The target was a bacterial chaperone of the HypC/HybG/HupF family, small proteins that help assemble hydrogenases. Its site spanned a surface of strands, an adjoining loop and part of a helix near the C-terminus.

Target sequence: MCLAIPGELVSIDASGVMPMGVVRFAGVSRTVCLACTPEARVGDYVVVHAGYAMAVVDAAAAQETLALLGQ

Starting binder, a 123-residue nanobody: QVQLQESGGGLVQPGGSLRLSCAASGFTLSESYMSWVRQAPGEGREWVSDITSKVGLTFYADSVKGRFTIARDNVKNTLYLLMDSLKSDDTAVYYCARPSSKTSDGGDAYDHWGQGTQVTVSS

Predicted complex (target, then binder):
């Protein structure tokens, strides 16, 4: 089960039906749907759940979330 | 044009330390998500460490956590991997790499690699 895990948004592709982005986590990249976070920009941290970026968070919030998850 | 060049590898005894360097040109290192990846003889690539763009949050593979430190020097545009408490299992060619912005699900693709630097840990 994938919890809401923060990662860095490294690219956006808005050319298709749904806006998609590549999000980098520790050692892996995932393509996620950005339809729920239209404000997200490259360089932002986003929390991802079930293949969607659910929220944009700042670096401090991302770090705190990762610490709570055991890094 | 993007270039990455690793250095600082060598032969070291178990328990020893090394600092690897990765000189970047053609882009601003602090603006990019960057990785260290290693490949032992006869093995696939193994992710070692990441540093995020700008703020520089750091992540480590379990096999190196507590022993390795990723760092960057924005003035010299250089990425480092500080390796302590080295073990024979750390023997590999080490690469700095920039993750691809066009990856598929679960991808470990990188759009740029250095030439690699050999680290050999033997008694």
């Amino acid at each position: 089960m994938c919890l809401a895990i923060p990662g860095e948004l490294v690219s956006i592709d808005a050319s298709g039906v749904m806006p998609m982005g590549v999000v980098r986590f520790a050692g892996v990249s995932r393509t996620v749907c950005l339809a729920c976070t239209p404000e997200a920009r490259v360089g932002d941290y986003v929390v991802v759940h079930a293949g969607y970026a659910m929220a944009v968070v700042d670096a401090a919030a991302a770090q705190e979330t990762l610490a709570l998850l055991g890094q | 044009q993007v270039q990455l060049q690793e250095s600082g590898g060598g032969l070291v005894q178990p328990g020893g330390s090394l600092r690897l360097s990765c000189a970047a040109s053609g882009f601003t290192l602090s603006e990019s998500y960057m990785s260290w990846v290693r490949q032992a003889p006869g093995e696939g690539r193994e992710w070692v460490s990441d540093i995020t763009s700008k703020v520089g949050l750091t992540f480590y593979a379990d096999s190196v956590k507590g022993r390795f430190t990723i760092a960057r020097d924005n003035v010299k545009n250089t990425l480092y991997l500080l390796m302590d408490s080295l073990k024979s299992d750390d023997t590999a060619v080490y690469y700095c790499a920039r993750p691809s912005s066009k990856t598929s699900d679960g991808g470990d693709a990188y759009d740029h690699w250095g030439q690699g630097t050999q680290v050999t840990v033997s008694s």

Nothing here was measured: every structure and every outcome was computed. Numbering runs sequentially along each chain rather than by an antibody scheme, and all changes were in the binder.

In the starting model, target R24 formed a salt bridge with binder D50, hydrogen-bonded to binder S35 and Y110, and lay against binder Y33 and P99. The binder's CDR2 loop reached target E8 and the helix, while CDR3 made backbone hydrogen bonds to target S11, S29 and T31.

## Round 1: S100A

The complex between the target and the S100A variant was predicted to be tighter than the starting one. This CDR3 serine had only grazed target V22, whereas alanine rested against target V10, a nonpolar neighbor that plausibly suited a methyl group better. CDR2 also shifted: binder T52 lost its hydrogen bond and packing with target Y45, binder V55 moved from target A59 to Q63, and binder F59 reached target G70. The variant became the parent sequence.

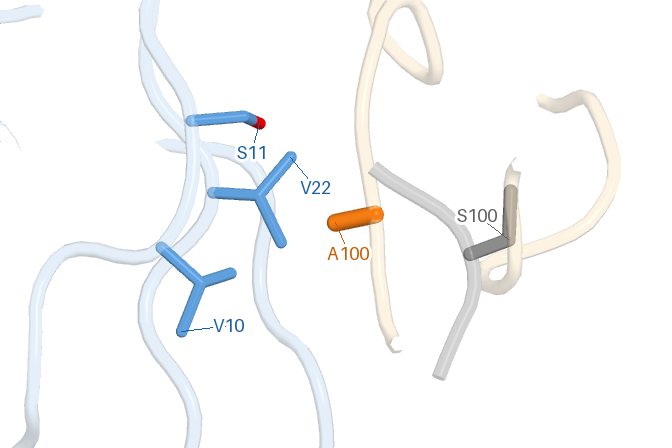
S100A beside target V10, S11 and V22, with the old side chain gray, the new one orange and target residues blue. Here and below, any dashes link polar atoms that lie close in one sampled model; the description keeps to bonds found in a majority of the models.

## Round 2: S53T and Y110W

After S53T and Y110W, the binder was predicted to hold the target far more loosely than the parent sequence did. Binder S53 had hydrogen-bonded to target E8 through both backbone and side chain, and binder Y110 had bonded to and leaned on target R24. The variant could not be placed reliably. Threonine's extra methyl or the loss of the tyrosine hydroxyl may have disturbed those bonds.

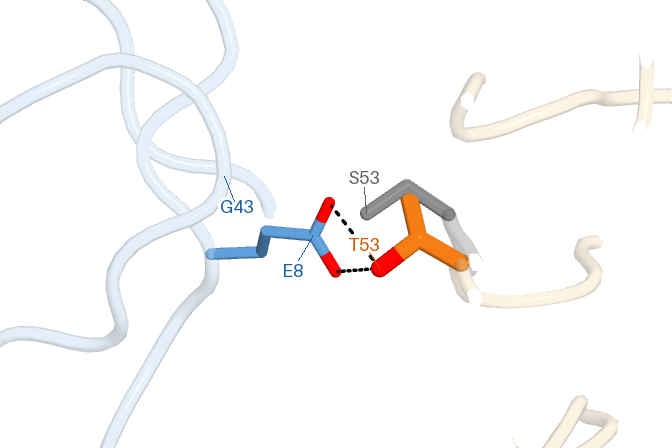
S53T with target E8 and G43.

## Round 3: P99M and A100S

In the presence of P99M and A100S, predicted binding appeared greatly diminished. Binder P99 had lain against target R24, and binder A100 against target V10; their replacements gave no dependable structure. Serine undid the first round's change, and removing proline may have loosened CDR3, but their shares of the loss could not be separated.

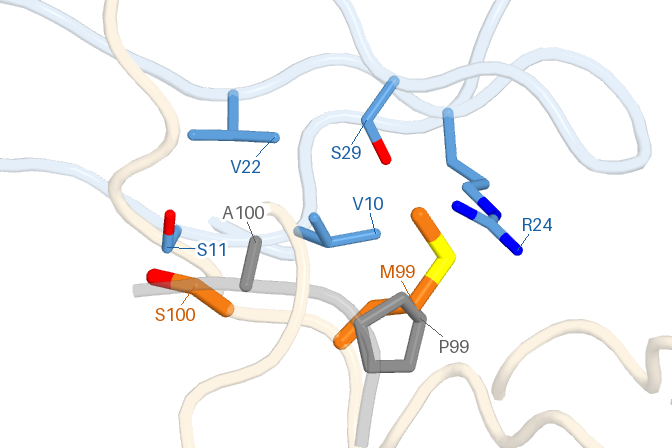
P99M and A100S laid onto the earlier design's pose, near target V10, V22 and R24.

## Round 4: S53K and Y110D

The modelled complex with S53K and Y110D was far weaker than that of the parent sequence, and its geometry was uncertain. Lysine might seem a natural partner for target E8, and aspartate for target R24. However, lysine is much longer than serine and aspartate much shorter than tyrosine, so either could have missed the original hydrogen-bonding position despite a complementary charge.

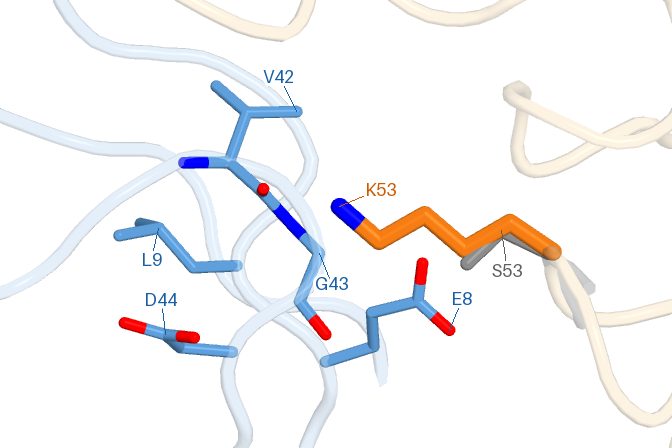
S53K laid onto the earlier design's pose, near target E8, G43 and D44.

## Round 5: T52S

After T52S, the binder was expected to grip the target more loosely than the parent sequence did. In CDR2, T52 had only skimmed target E8 and Y45. Serine gained a hydrogen bond to Y45, while binder F59 lost touch with target G70. A new hydrogen bond need not pay, since both partners must give up bonds to water, and threonine's methyl may also have supported the loop.

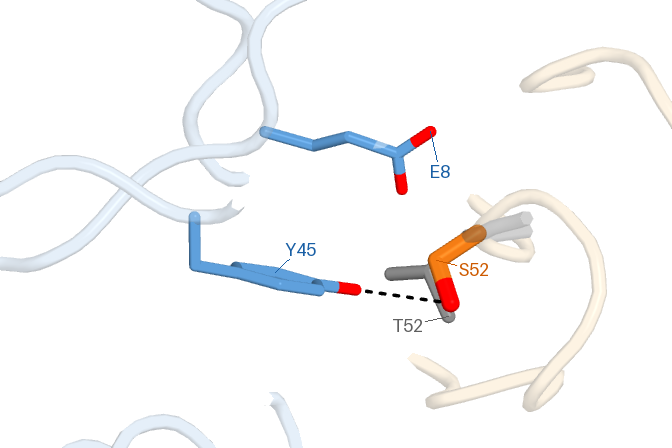
T52S with target E8 and Y45.

## Round 6: L57T and F59Y

With L57T and F59Y present, computed binding appeared diminished. Both CDR2 positions faced the target helix. Threonine kept leucine's contact with target Q63 and added a hydrogen bond to it, and binder T52 bonded to Q63 too. Tyrosine retained phenylalanine's contacts with target A26 and L66 but lost G70. This patch may have preferred nonpolar partners, though neither change was tested alone.

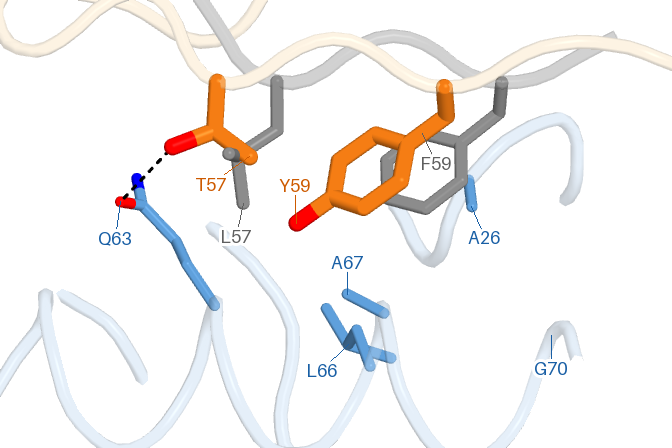
L57T and F59Y with target A26, Q63, L66 and G70.

## Round 7: L57F

The L57F variant formed a far weaker predicted complex than the parent sequence. Leucine had touched target Q63, and phenylalanine reached L66 as well. Binder T52 regained its hydrogen bond to target Y45, while binder F59 lost target G70. The rigid ring may have fitted the helix awkwardly, but the contacts did not explain so large a loss.

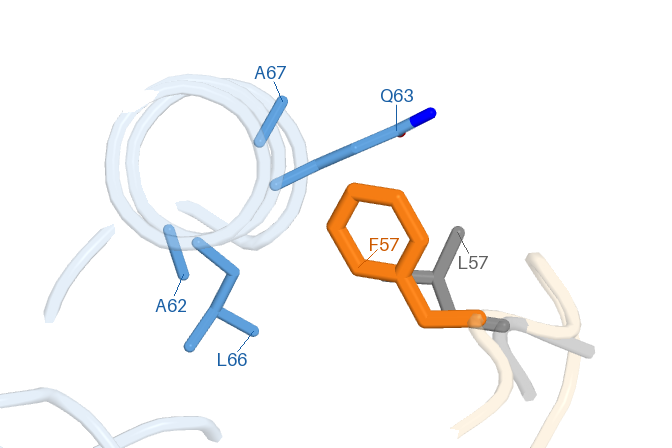
L57F with target A62, Q63, L66 and A67.

## Round 8: S104N

After S104N, the binder was predicted to hold on about as tightly as the parent sequence. This CDR3 serine had just brushed target T31, and asparagine found no lasting partner. Exchanging small polar residues at the rim seemed to matter little, and the change was not kept.

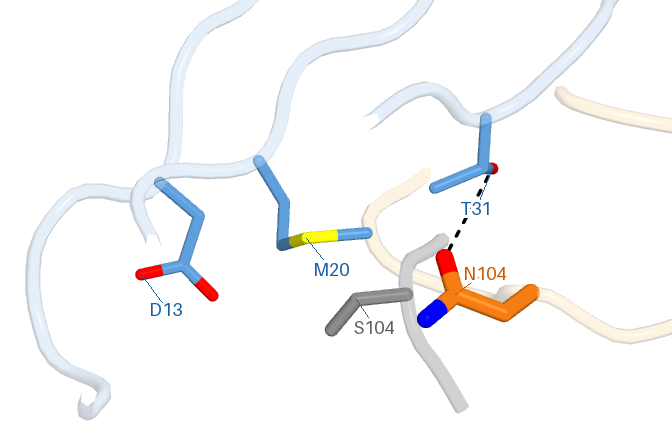
S104N with target D13, M20 and T31.

## Round 9: S101G and G106M

In the presence of S101G and G106M, both in CDR3, predicted binding appeared enhanced. In the parent sequence, binder S101 only grazed target S11; glycine lightly touched both S11 and V22. Neither glycine nor methionine at binder position 106 made a persistent contact. The contacts thus offered little explanation, and either change might have acted through loop shape. Both were carried forward.

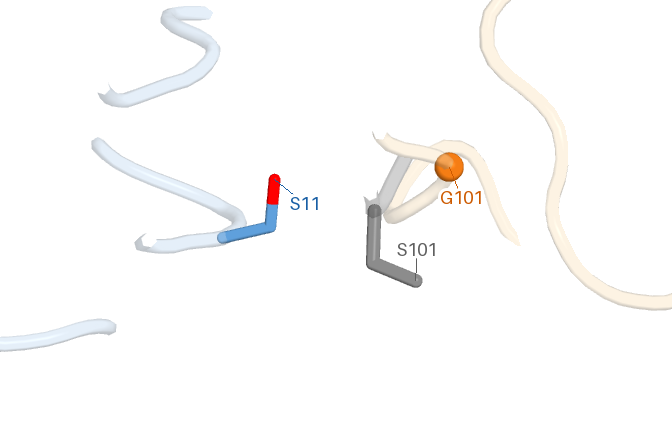
S101G with target S11.

## Round 10: A100G

The complex with the A100G variant was computed to be tighter than that of the parent sequence. Alanine by now only brushed target V10 and S11, and glycine added a faint touch on V22. The clearer gains lay nearby: binder G101 made a backbone hydrogen bond to target S11, and binder T103 settled against target M20 and T31. Glycine's small size and backbone freedom probably let CDR3 fit the strands better. This variant became the parent sequence.

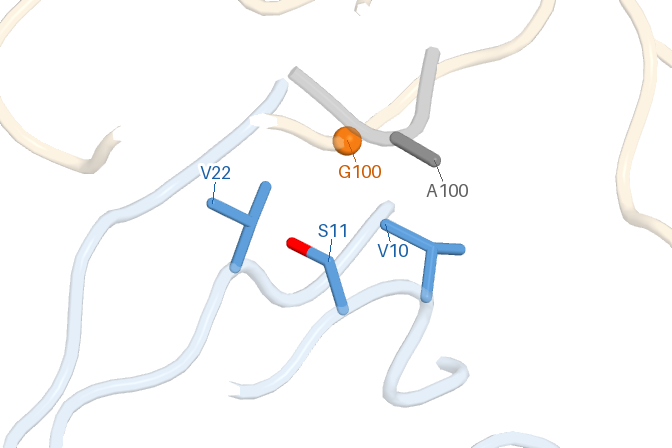
A100G with target V10, S11 and V22.

## Round 11: Y33D

After Y33D, the binder's predicted hold was far looser than that of the parent sequence. This CDR1 tyrosine had spread across target E8, V10 and R24, and with aspartate no reliable arrangement emerged. A short carboxylate could hardly cover the same surface, and any attraction to R24 may have been offset by repulsion from E8.

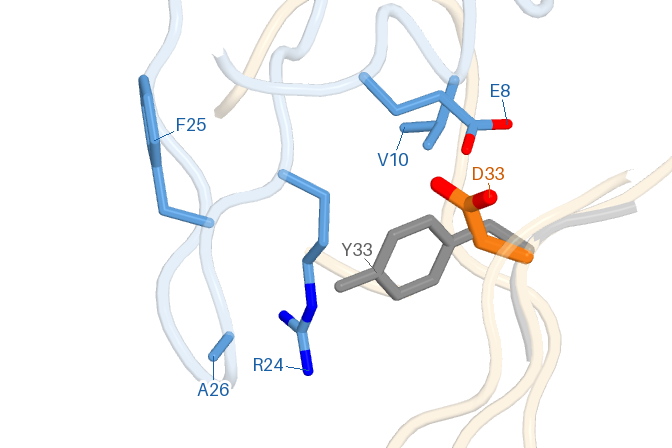
Y33D laid onto the earlier design's pose, near target E8, V10 and R24.

## Round 12: Y33F and G101I

With Y33F and G101I present, modelled binding appeared sharply diminished. Phenylalanine preserved the ring's contacts with target E8, V10 and R24. Isoleucine kept the backbone bond to target S11 and also pressed against that residue. Elsewhere, binder L57 reached target L66, but binder T103 lost target M20 and T31. A branched side chain may have displaced CDR3, although the missing tyrosine hydroxyl could also have mattered.

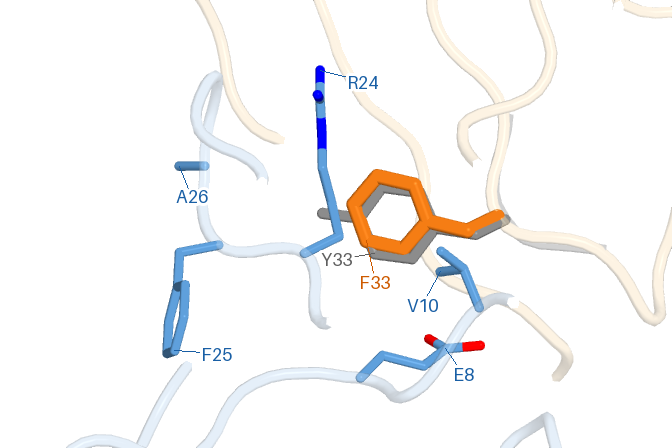
Y33F with target E8, V10, R24 and A26.

## Round 13: L57G

The L57G variant was predicted to form a looser complex than the parent sequence. Leucine had rested on target Q63, whereas glycine made no consistent contact. Removing the side chain presumably sacrificed packing against the helix and may have made CDR2 more mobile.

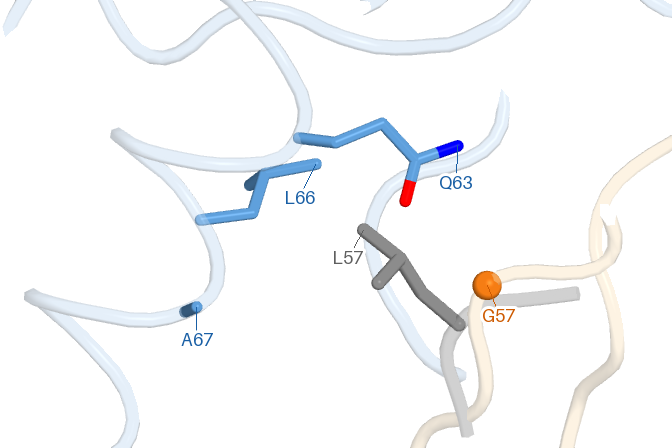
L57G with target Q63, L66 and A67.

## Round 14: Y33N and A109I

After Y33N and A109I, the binder was expected to hold on far more loosely than the parent sequence, and its placement was uncertain. Asparagine removed the ring that had covered target E8, V10 and R24, while isoleucine enlarged a CDR3 residue that had scarcely met target S29. The result echoed Y33D without the added charge, but A109I could have contributed.

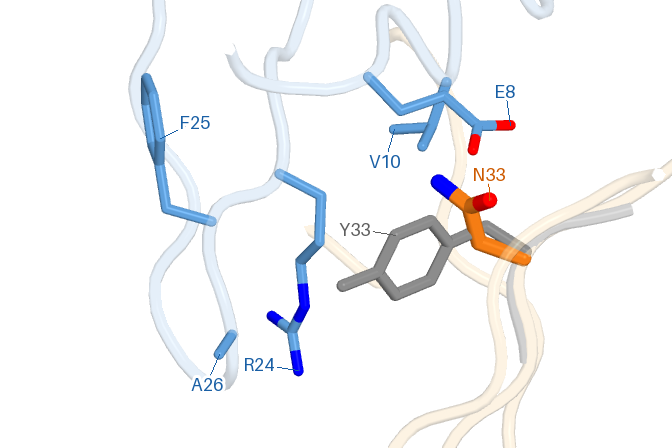
Y33N laid onto the earlier design's pose, near target E8, V10 and R24.

## Round 15: D50Y and A109Y

In the presence of D50Y and A109Y, predicted binding appeared greatly reduced, and no trustworthy structure resulted. Binder D50 had supplied the salt bridge to target R24 and a hydrogen bond to the backbone of target G27. A bulky, neutral tyrosine could not reproduce that charge pairing. This was a likely cause, though the second tyrosine might also have crowded the region near target S29.

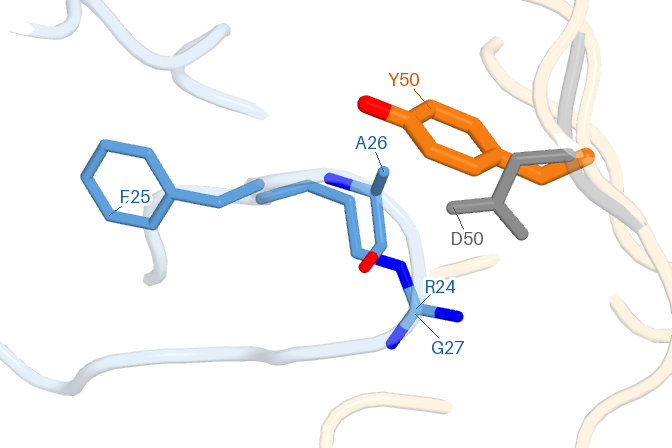
D50Y laid onto the earlier design's pose, near target R24, F25, A26 and G27.

## Round 16: L57F

Made in the current parent sequence, L57F gave a less tightly bound complex in the prediction. The ring extended leucine's contact with target Q63 to L66 and A67, and binder Y33 gained a hydrogen bond to the backbone of target A26. These gains did not explain the loss. As in round 7, touching more of the helix apparently did not mean fitting it better.

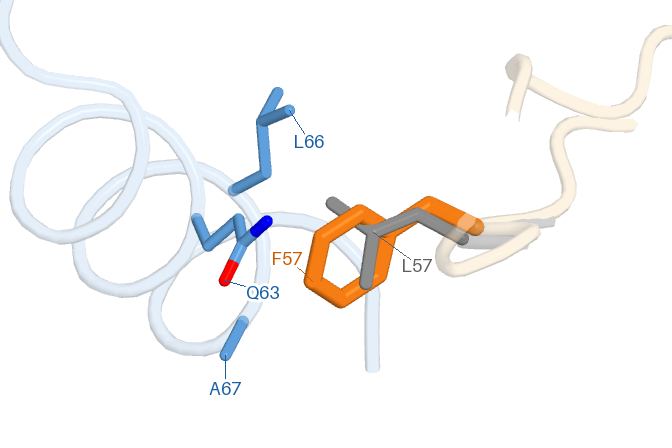
L57F with target Q63, L66 and A67.

## Round 17: V55T

After V55T, the binder's computed grip was looser than that of the parent sequence. Both side chains at this CDR2 position lay against target Q63, and binder L57 now also touched target L66. Threonine has nearly valine's shape, with a hydroxyl replacing a methyl, so the cost may have come from partly burying a polar group without a partner.

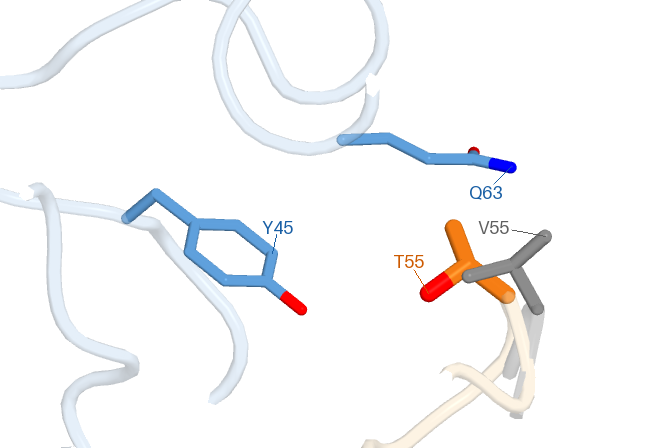
V55T with target Y45 and Q63.

## Round 18: G100S and T103Y

With G100S and T103Y present, predicted binding appeared much diminished. Where glycine had lightly touched target V10, S11 and V22, serine made a backbone hydrogen bond to S11. Tyrosine, however, lost threonine's contacts with target M20 and T31 and found no stable substitute. Either enlargement could have spoiled the fit of CDR3 along the strands.

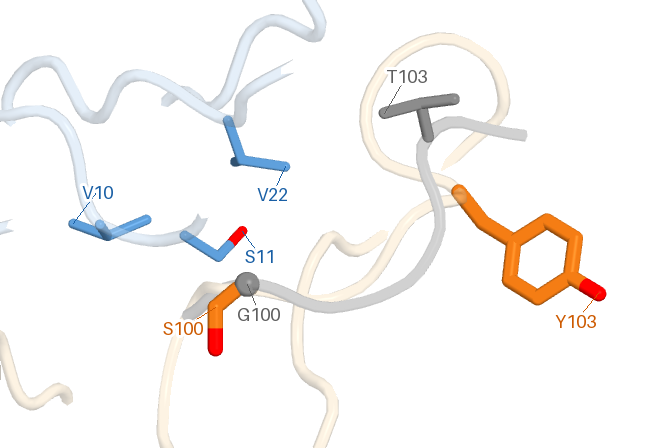
G100S and T103Y, with the old binder laid onto the new pose and target V10, S11 and V22 drawn.

## The resulting design

The best design overall came from round 10. It carried S100G, S101G and G106M relative to the start and was predicted to bind far better, with a confidently modelled interface.

Final sequence: QVQLQESGGGLVQPGGSLRLSCAASGFTLSESYMSWVRQAPGEGREWVSDITSKVGLTFYADSVKGRFTIARDNVKNTLYLLMDSLKSDDTAVYYCARPGGKTSDMGDAYDHWGQGTQVTVSS

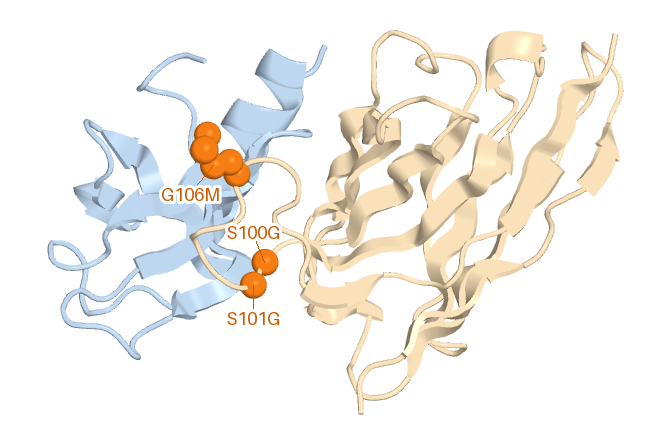
The whole final complex, with the target pale blue, the binder pale orange and side chains that differ from the start as orange spheres.

## What the target wanted

The predictions favored a binder that surrounded target R24, with aspartate at binder position 50 for the salt bridge, hydroxyls at S35 and Y110 for hydrogen bonds, and the rings of Y33 and P99 for packing. Binder S53 offered a small polar partner to target E8, and binder W47 covered target A26 and G27. Among these binder residues, only Y33 was changed alone, and S35 and W47 were never varied.

Against the target helix, the predictions favored nonpolar binder side chains: valine at 55, leucine at 57 and, less certainly, phenylalanine at 59. Along the strands, they favored glycine at binder position 100 and probably 101, with T103 lying against target M20 and T31. The contribution of binder M106 remained unresolved.

The changes to avoid, by these predictions, were removing the binder's ring at 33, making 55 polar, and replacing leucine at 57 with either a ring or glycine. Paired changes also argued against disturbing the partners of target R24 and E8, or adding bulk where CDR3 lay close to the strands.